# A minibinder against a Planctomycetaceae integrase

The target is a site-specific integrase, or possibly one domain of it, from a Planctomycetaceae bacterium. Its site includes an arginine-rich helix (Arg95, Arg99, Arg102), a loop from Leu107 to Gly110, the surface around Arg22 and Arg117, and a stretch from His140 to His149.

Target sequence: MVKASDPEFALFLKALWETGARPGEIRIVAAEDVLLEQGVWLLRQHKTVEKTEKPRIIYLTEAMVKPTQSLVKQHPTGPLFRNSQGEPWTTNAIRCRMRRLRKKLGLPAGTVAYAYRHTYATNGLTGGISIAEMAELLGHSDTKMLSEHYGHLSQKTQHMRKVASKLNSLHR

Starting binder, 79 residues: QKKTFGELFEDFVEDNYDNPDFIILFENMSREDRKEKLKELMKEDPEFKEEYPGKKFDEEKFDFYFDQFYKEYKEFLKQ

Here is the predicted structure of the unmutated complex.
Amino acid sequence: MVKASDPEFALFLKALWETGARPGEIRIVAAEDVLLEQGVWLLRQHKTVEKTEKPRIIYLTEAMVKPTQSLVKQHPTGPLFRNSQGEPWTTNAIRCRMRRLRKKLGLPAGTVAYAYRHTYATNGLTGGISIAEMAELLGHSDTKMLSEHYGHLSQKTQHMRKVASKLNSLHR
Amino acid sequence: QKKTFGELFEDFVEDNYDNPDFIILFENMSREDRKEKLKELMKEDPEFKEEYPGKKFDEEKFDFYFDQFYKEYKEFLKQ
């Protein structure tokens, strides 16, 4: 099978890579949540906001600003990320796509999204972003988890980077 | 439409990849502590409650799927 990319899902994966956000957060980002002047997606009250005590701010890289603008133009209301039929991604649709990817690589459940977030966090921390800043970027309420998990870079980090790289190449 | 327990387990794990009480972030947690914590989280999962309304949580099926998943995950980490 030629890897004729599914460009709608490839864009979803690009968002995972560029933002470090959870798949469930990206799936529900709506045009109304986009603050282009501030370069963020602001998610106020939804089930992926930890206990709904604070809004979730997803910070955009330069690489995500233009795709975000294009998505808002295409879908001026409601969810930005949509399948090839123009419908918002459902949870089950994302699960099926993630399952397909992980089966190609022989990976356990959950490891696709984990590889993207772990690599995002590791790249940021090794690049000088503080634990506190990384907690904000990832939407974690507690820096202890990051310190315990990412403070000691290891062979696991290198392995996860390889997995994320393989995942990115499969959807092209 | 109606998912098996195994499908619900796999979907739950897929959705909770970065849960600090799951396998991803607390690698030093004992196997049994991790198992019990994941069980607690799955019992409270809204999708699980919708598919298994009013039913007793099947401890034997959970143990079976957790043991298979844990084995696969540990082998994955060895690479």
């Amino acid at each position: 099978m030629v890897k004729a990319s599914d460009p709608e899902f490839a864009l979803f994966l690009k968002a995972l890579w560029e933002t470090g956000a959870r798949p469930g957060e990206i799936r529900i980002v709506a045009a109304e949540d986009v603050l282009l002047e501030q370069g963020v997606w602001l998610l106020r009250q939804h089930k992926t906001v930890e206990k709904t005590e604070k809004p979730r701010i997803i910070y955009l890289t330069e690489a995500m600003v233009k795709p975000t603008q294009s998505l808002v133009k295409q879908h001026p209301t409601g969810p930005l990320f949509r399948n090839s039929q123009g419908e918002p991604w459902t949870t089950n649709a994302i699960r099926c796509r993630m399952r397909r990817l992980r089966k190609k690589l022989g990976l356990p459940a959950g490891t696709v999204a984990y590889a993207y977030r772990h690599t995002y966090a590791t790249n940021g921390l090794t690049g000088g972003i503080s634990i506190a800043e990384m907690a904000e970027l990832l939407g974690h309420s507690d820096t202890k988890m990051l310190s315990e998990h990412y403070g000691h870079l290891s062979q696991k980090t290198q392995h996860m980077r390889k997995v994320a790289s393989k995942l990115n190449s499969l959807h092209r | 439409q109606k998912k098996t327990f195994g499908e619900l387990f796999e979907d739950f794990v897929e959705d909770n990849y970065d849960n600090p009480d799951f396998i991803i972030l607390f690698e030093n947690m004992s196997r049994e502590d991790r198992k019990e914590k994941l069980k607690e989280l799955m019992k409270e999962d809204p999708e699980f409650k919708e598919e298994y309304p009013g039913k007793k949580f099947d401890e034997e099926k959970f143990d079976f799927y957790f043991d298979q998943f844990y084995k696969e995950y540990k082998e994955f980490l060895k690479q």

At the start, the binder's acidic helix 1 faces the arginines, helix 5 rests on the Leu107 loop, and helix 2 reaches the target's Met145 and His149. All structures and outcomes here are computed predictions, with no bench measurement behind them. Each candidate carries swaps in the binder and is compared with the reference, the best design so far.

## Helix 5 and the end of helix 1

With Glu72Asp and Phe76Ser, the complex is predicted to form far less readily. In the starting binder, Glu72 lies against the target's Pro108, while Phe76 covers Leu107, Pro108 and Thr111. The candidate cannot be placed reliably, so its contacts are unknown. Losing the phenyl ring's nonpolar surface is a plausible cause, though both side chains shrink at once.

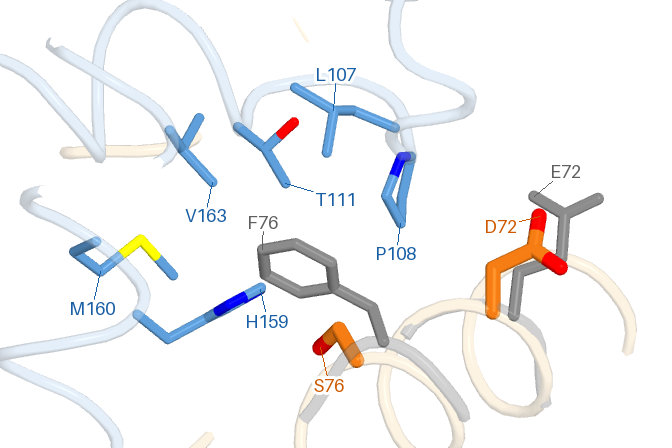
Phe76Ser and Glu72Asp, overlaid on the earlier pose near the target's Leu107, Pro108 and Thr111, with old side chains gray, new ones orange and target residues blue. The close-ups each come from a single predicted structure, whose polar contacts are dashed; the description keeps to bonds found in a majority of the models.

The binder with Tyr17Met and Asp18Trp is predicted to outbind the reference by a wide margin, and its pose shifts. Tyr17 lay against the target's Pro23, Ala113, Tyr114 and Arg117, hydrogen-bonding to the last, while Asp18 formed salt bridges with Arg22 and Arg117. Now Met17 touches Gly110, and Trp18 nestles among Leu16, Arg22, Pro23, Val112, Ala113, Tyr116 and Arg117, its backbone hydrogen-bonded to Arg117. Burying an indole among nonpolar groups and arginine stems probably outweighs the lost salt bridges, although Met17 may share the credit. This becomes the reference.

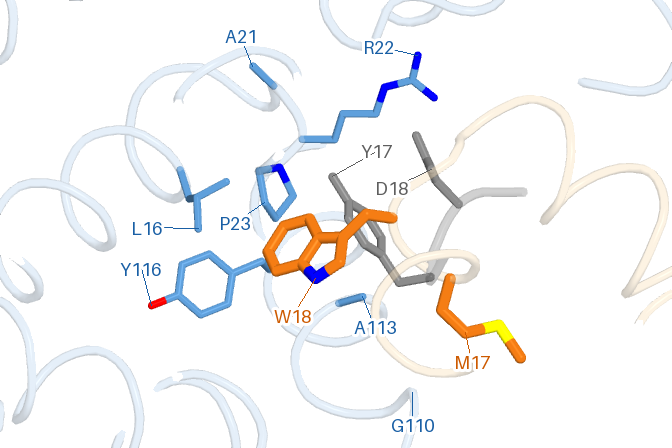
Asp18Trp and Tyr17Met near the target's Leu16, Arg22, Pro23, Gly110 and Tyr116, with the old binder overlaid on the new pose.

## Helix 2 and the acidic face of helix 1

Here Asn28Tyr and Gln79Met lower predicted binding sharply. Tyr28 trades the asparagine's contact with the target's Met145 for a hydrogen bond to the His149 backbone, and Met79 touches His159 as the glutamine did. The binder's Glu7 and Glu10 lose their contacts with Arg99 and Lys103, respectively, so the bulkier ring may be nudging the whole binder.

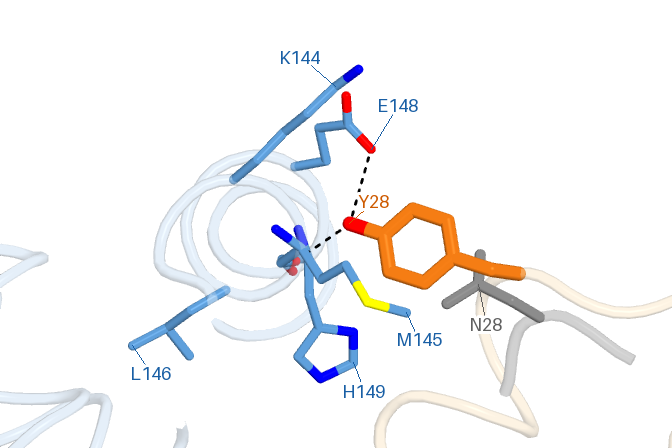
Asn28Tyr beside the target's Met145, Leu146 and His149.

Checked in silico, Glu10Asp with Glu14Asp looks like an upgrade. Both shorter acids keep their salt bridges to the target's Arg102. Position 10 gives up Lys103 and Ala109. Position 14 keeps its hydrogen bond to the Gly110 backbone, loses those to Thr111 and Ala113, and now touches Ala109, while the binder's Ile24 picks up Met145. The contacts do not readily explain the gain; perhaps aspartate holds the same charge with less flexibility to lose. Both swaps join Met17 and Trp18 in the reference.

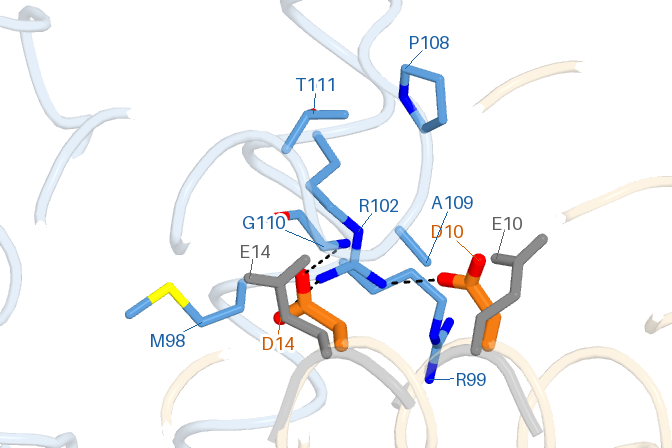
Glu14Asp and Glu10Asp near the target's Arg102, Ala109 and Gly110.

Taken together, Lys3Leu and Ile24Glu appear to disfavor binding in the model. Leu3 escapes the lysine's like-charge encounter with the target's Arg99, but cannot make its hydrogen bond to Asn92. Ile24 fitted among His140, Met145, Leu146 and His149, whereas Glu24 retains only Met145. A carboxylate probably suits this largely nonpolar patch poorly.

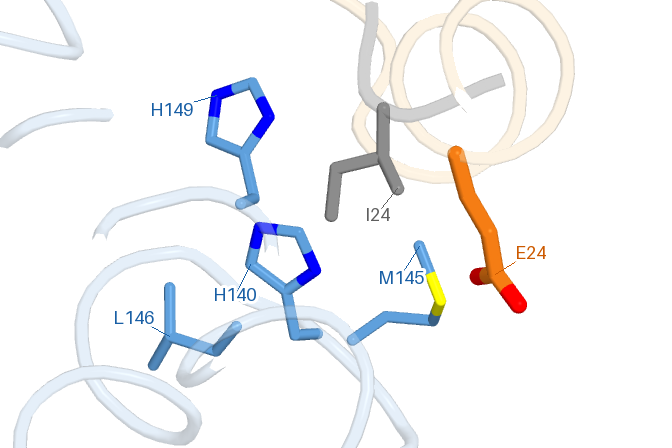
Ile24Glu beside the target's His140, Met145, Leu146 and His149.

## The start of helix 2 and the Leu107 loop

With Phe12Leu and Pro20Leu, the modelled complex forms much less readily. Phe12 only grazed the target's Arg95, and Leu12 has no consistent partner. Pro20 sat against Arg22, Arg117 and His140; Leu20 keeps His140 but leaves the arginines for Tyr150. Proline's compact, rigid ring may both fit this spot and set the start of helix 2.

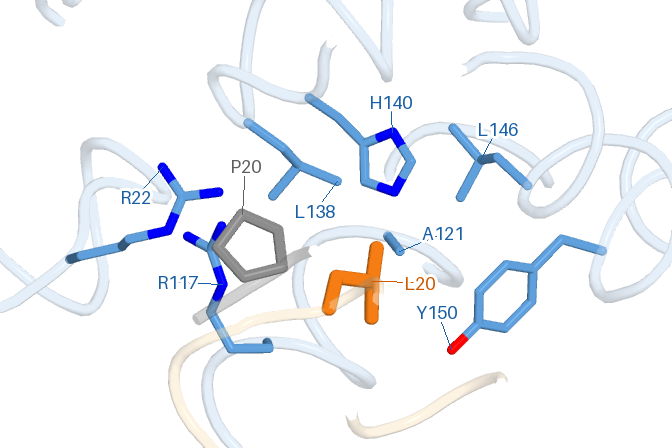
Pro20Leu among the target's Arg22, Arg117, His140 and Tyr150.

The binder with Pro20Leu and Phe69Trp is expected to underperform the reference badly. Trp69 keeps the phenylalanine's contact with the target's Ala109 and adds a hydrogen bond to its backbone. Leu20 again leaves the arginines, now touching Leu138, His140 and Tyr150, and the binder's Trp18 loses Arg22. The recurring leucine is the likelier culprit, perhaps because it unseats the nearby tryptophan.

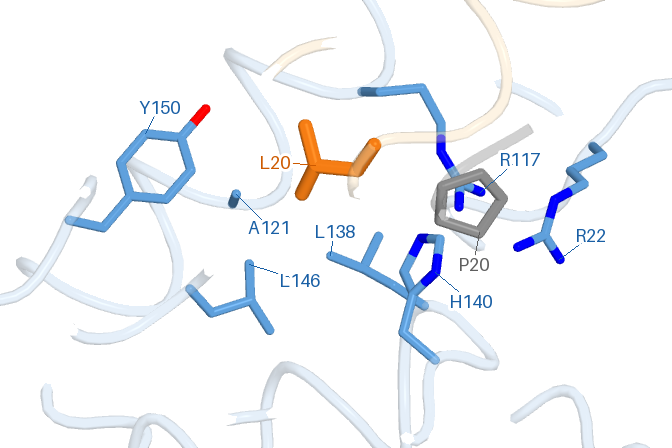
Pro20Leu with the target's Arg22, Leu138, His140 and Tyr150.

Here Met17Ile and Phe76Tyr cut predicted binding steeply. In the reference, Met17 rests on the target's Gly110 and Phe76 on Thr111. No trustworthy pose emerges for the candidate, so there are no new contacts to read. A beta-branched side chain might crowd the glycine, or the added hydroxyl might be awkward to bury.

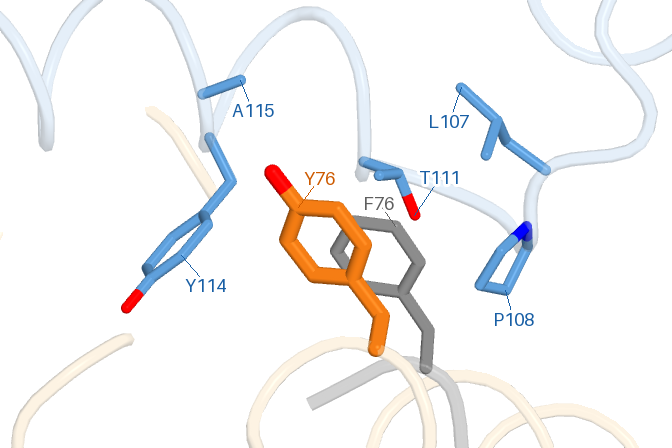
Phe76Tyr near the target's Leu107, Pro108, Thr111 and Tyr114.

Ile24Glu with Glu27Asn looks like a downgrade in silico. Glu24 abandons the isoleucine's patch and merely brushes the target's Ser141. Asn27 loses the glutamate's hydrogen bond to His149 and only skims Met145. The binder's Pro20 and Asp21 also let go of His140, suggesting that helix 2 loosens. Both candidates carrying Glu24 fall behind, which points to a nonpolar preference there.

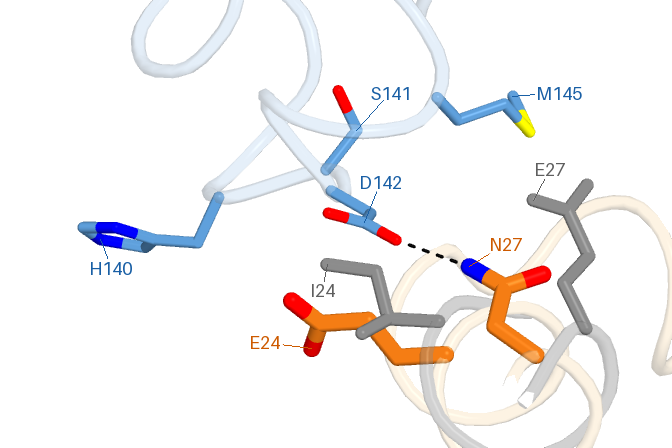
Ile24Glu and Glu27Asn near the target's His140, Ser141 and Met145, with the old binder overlaid on the new pose.

As a pair, Lys3Leu and Pro20Leu are predicted to disfavor binding strongly. Leu3 again forfeits the hydrogen bond to the target's Asn92. Leu20 replaces the proline's close fit with glancing contacts to Arg117, Leu138, Leu146 and Tyr150. The binder's Glu7 and Asp10 lose their salt bridges to Arg99 and Arg102, so the disturbance seems to extend along helix 1.

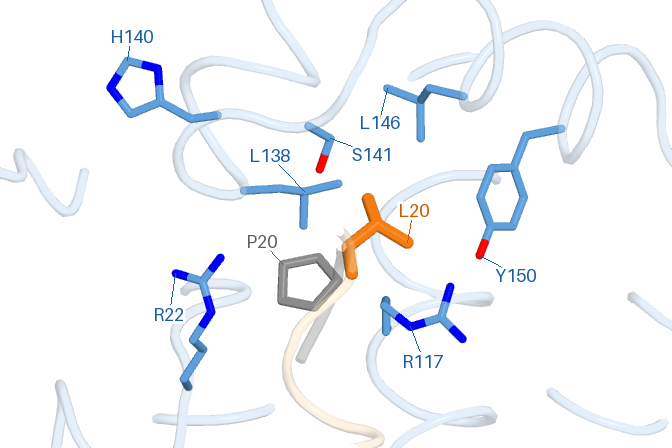
Pro20Leu near the target's Arg117, Leu138, Leu146 and Tyr150.

## Around Arg99, Arg102 and Gly110

On introducing Asp10Glu and Asp14Ala, the complex is computed to form far less readily. Glu10 keeps the salt bridge to the target's Arg102 and regains Lys103. Ala14 can make neither the aspartate's bridge to Arg102 nor its hydrogen bond to the Gly110 backbone. Since an earlier reference carried Glu10 and trailed by less, losing the acid at 14 probably accounts for much of the drop.

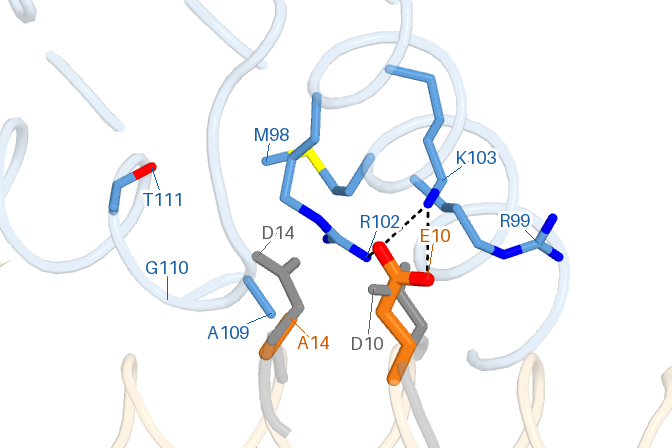
Asp14Ala and Asp10Glu near the target's Arg102, Lys103 and Gly110.

The binder with Glu7Lys and Leu77Ile falls far short of the reference in the prediction. Ile77 touches the target's Tyr114 just as leucine did. Lys7 still lies against Arg99, but puts a positive charge where there was a salt bridge, and the binder's Asp11 loses its bridge to Arg102. Charge reversal is the natural suspect.

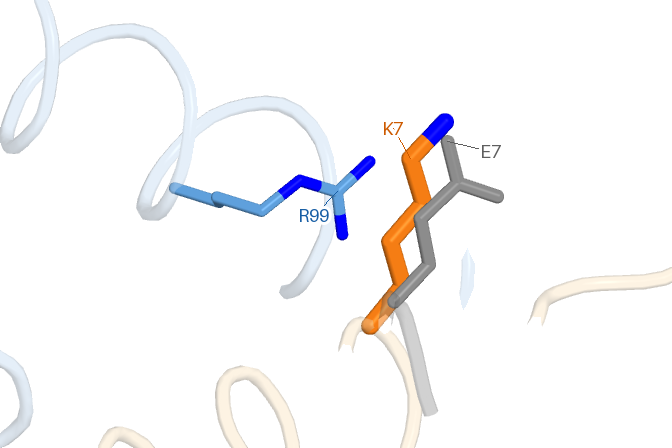
Glu7Lys beside the target's Arg99.

Here Asp10Asn and Met17Arg greatly weaken modelled binding. Asp10 paired with the target's Arg102 and Met17 lay on Gly110, but the candidate finds no dependable pose. Removing an acid and adding a base both make helix 1 less negative, which presumably hurts against such a basic surface.

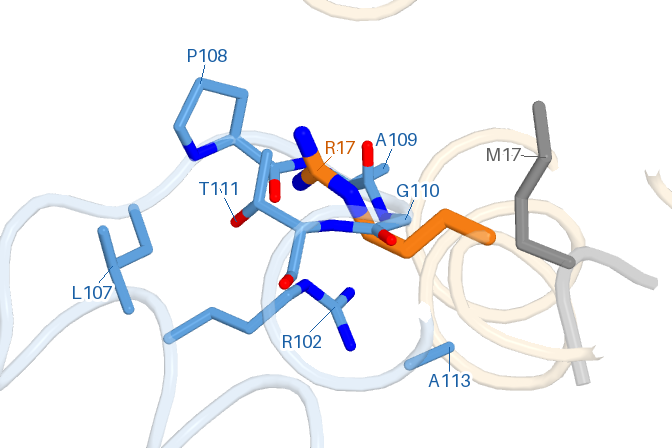
Met17Arg, overlaid on the earlier pose near the target's Arg102, Ala109 and Gly110.

## The Pro108 and Ser141 flanks

Checked computationally, Leu25Asn with Glu72Ile looks like a step down. Leu25 had no steady partner on the target, and Asn25 only brushes Met145. Ile72 rests on Pro108 as the glutamate did, while the binder's Asp21 loses its packing against His140 and Ser141. These small changes explain little, though asparagine may destabilize helix 2.

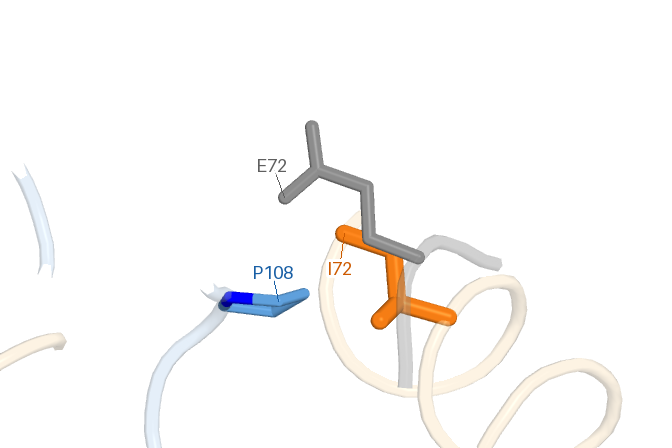
Glu72Ile beside the target's Pro108.

Together, Asp21Glu and Leu25Val appear strongly unfavorable for predicted binding. Asp21 sat against the target's His140 and Ser141, hydrogen-bonding to both. Glu21 keeps only the bond to the Ser141 backbone, and the binder's Ile24 loses His140. The extra methylene probably overshoots a short-range network. Val25, like leucine, makes no lasting target contact, but could affect the helix itself.

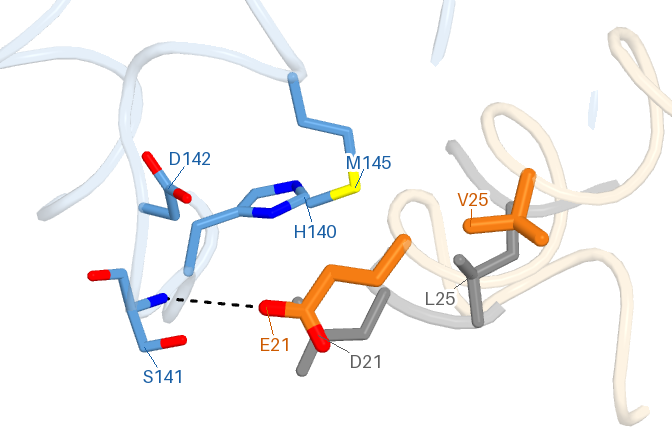
Asp21Glu and Leu25Val near the target's His140, Ser141 and Asp142.

With Phe69Leu and Glu72Thr, the complex is expected to form much less readily. Leu69 scarcely reaches the target's Ala109, which the phenyl ring covered, while Thr72 stays on Pro108. The binder's Asp10 and Asp11 both lose their bridges to Arg102. Helix 5 may therefore help hold helix 1 in register.

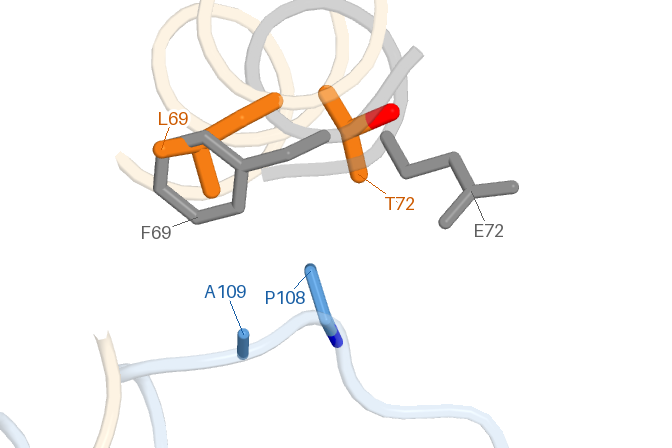
Glu72Thr and Phe69Leu beside the target's Pro108 and Ala109.

## The arginines at both ends of helix 1

The binder with Lys3Leu and Asp11Lys is predicted to underperform the reference by a long way. Lys3 hydrogen-bonded to the target's Asn92, and Asp11 lay against Arg95 and Arg99, bridging to Arg99 and Arg102. The candidate's position is too uncertain to assign contacts, but a lysine amid these arginines would likely be repelled.

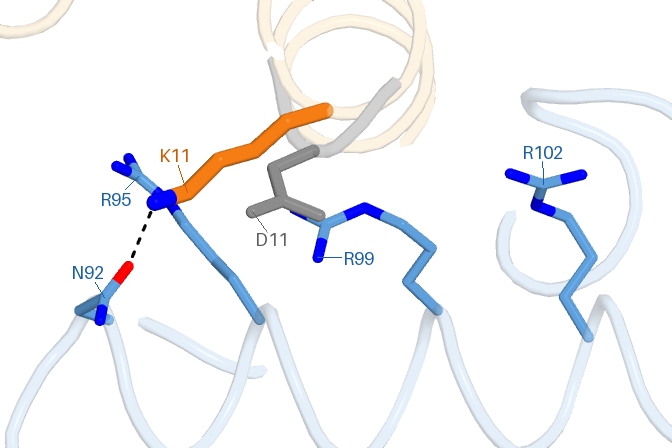
Asp11Lys among the target's Asn92, Arg95, Arg99 and Arg102.

Here Trp18Asp and Pro20Leu lower computed binding drastically. Asp18 recovers its original salt bridges to the target's Arg22 and Arg117 but gives up nearly all of the tryptophan's packing, and Leu20 has no stable contact where proline met the arginines and His140. This fits a preference for a buried ring at 18, though it is no clean test, because every candidate with Leu20 fares much worse.

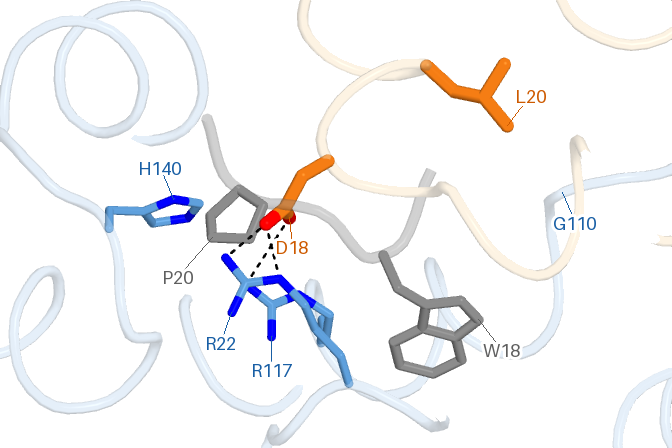
Trp18Asp and Pro20Leu near the target's Arg22, Arg117 and His140, with the old binder overlaid on the new pose.

## What this target wants

The best design carries Glu10Asp, Glu14Asp, Tyr17Met and Asp18Trp. It is predicted to bind far better than the start, with a confidently modelled interface.

Final binder: QKKTFGELFDDFVDDNMWNPDFIILFENMSREDRKEKLKELMKEDPEFKEEYPGKKFDEEKFDFYFDQFYKEYKEFLKQ

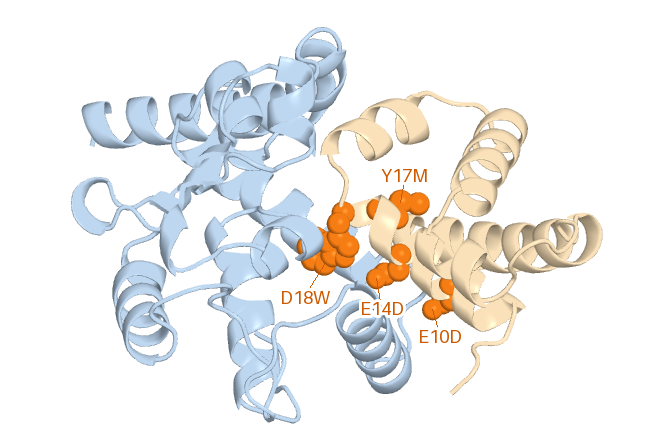
The final complex, with the target pale blue, the binder pale orange and side chains that differ from the start as orange spheres.

Because the swaps come in pairs, preferences at single positions are inferences. The predictions favor tryptophan at binder position 18, in the pocket around the target's Pro23, Tyr116 and Arg117, with methionine at 17 over Gly110 and proline at 20. They favor acids at binder positions 7, 10, 11, 14 and 15, facing the target's Arg95, Arg99 and Arg102, with aspartate preferred for the 10 and 14 pair.

On the binder's helix 2, the favored side chains are a short acid at 21 for the target's His140 and Ser141, and a nonpolar isoleucine at 24 for Met145 and Leu146. On helix 5, phenylalanines at 69 and 76 cover the target's Ala109 and Thr111, and no candidate replacing either improves on them.

The predictions argue against adding positive charge to helix 1, removing the acid at 14, and placing leucine at 20 or glutamate at 24. They also caution against trading a close fit for an extra hydrogen bond or salt bridge.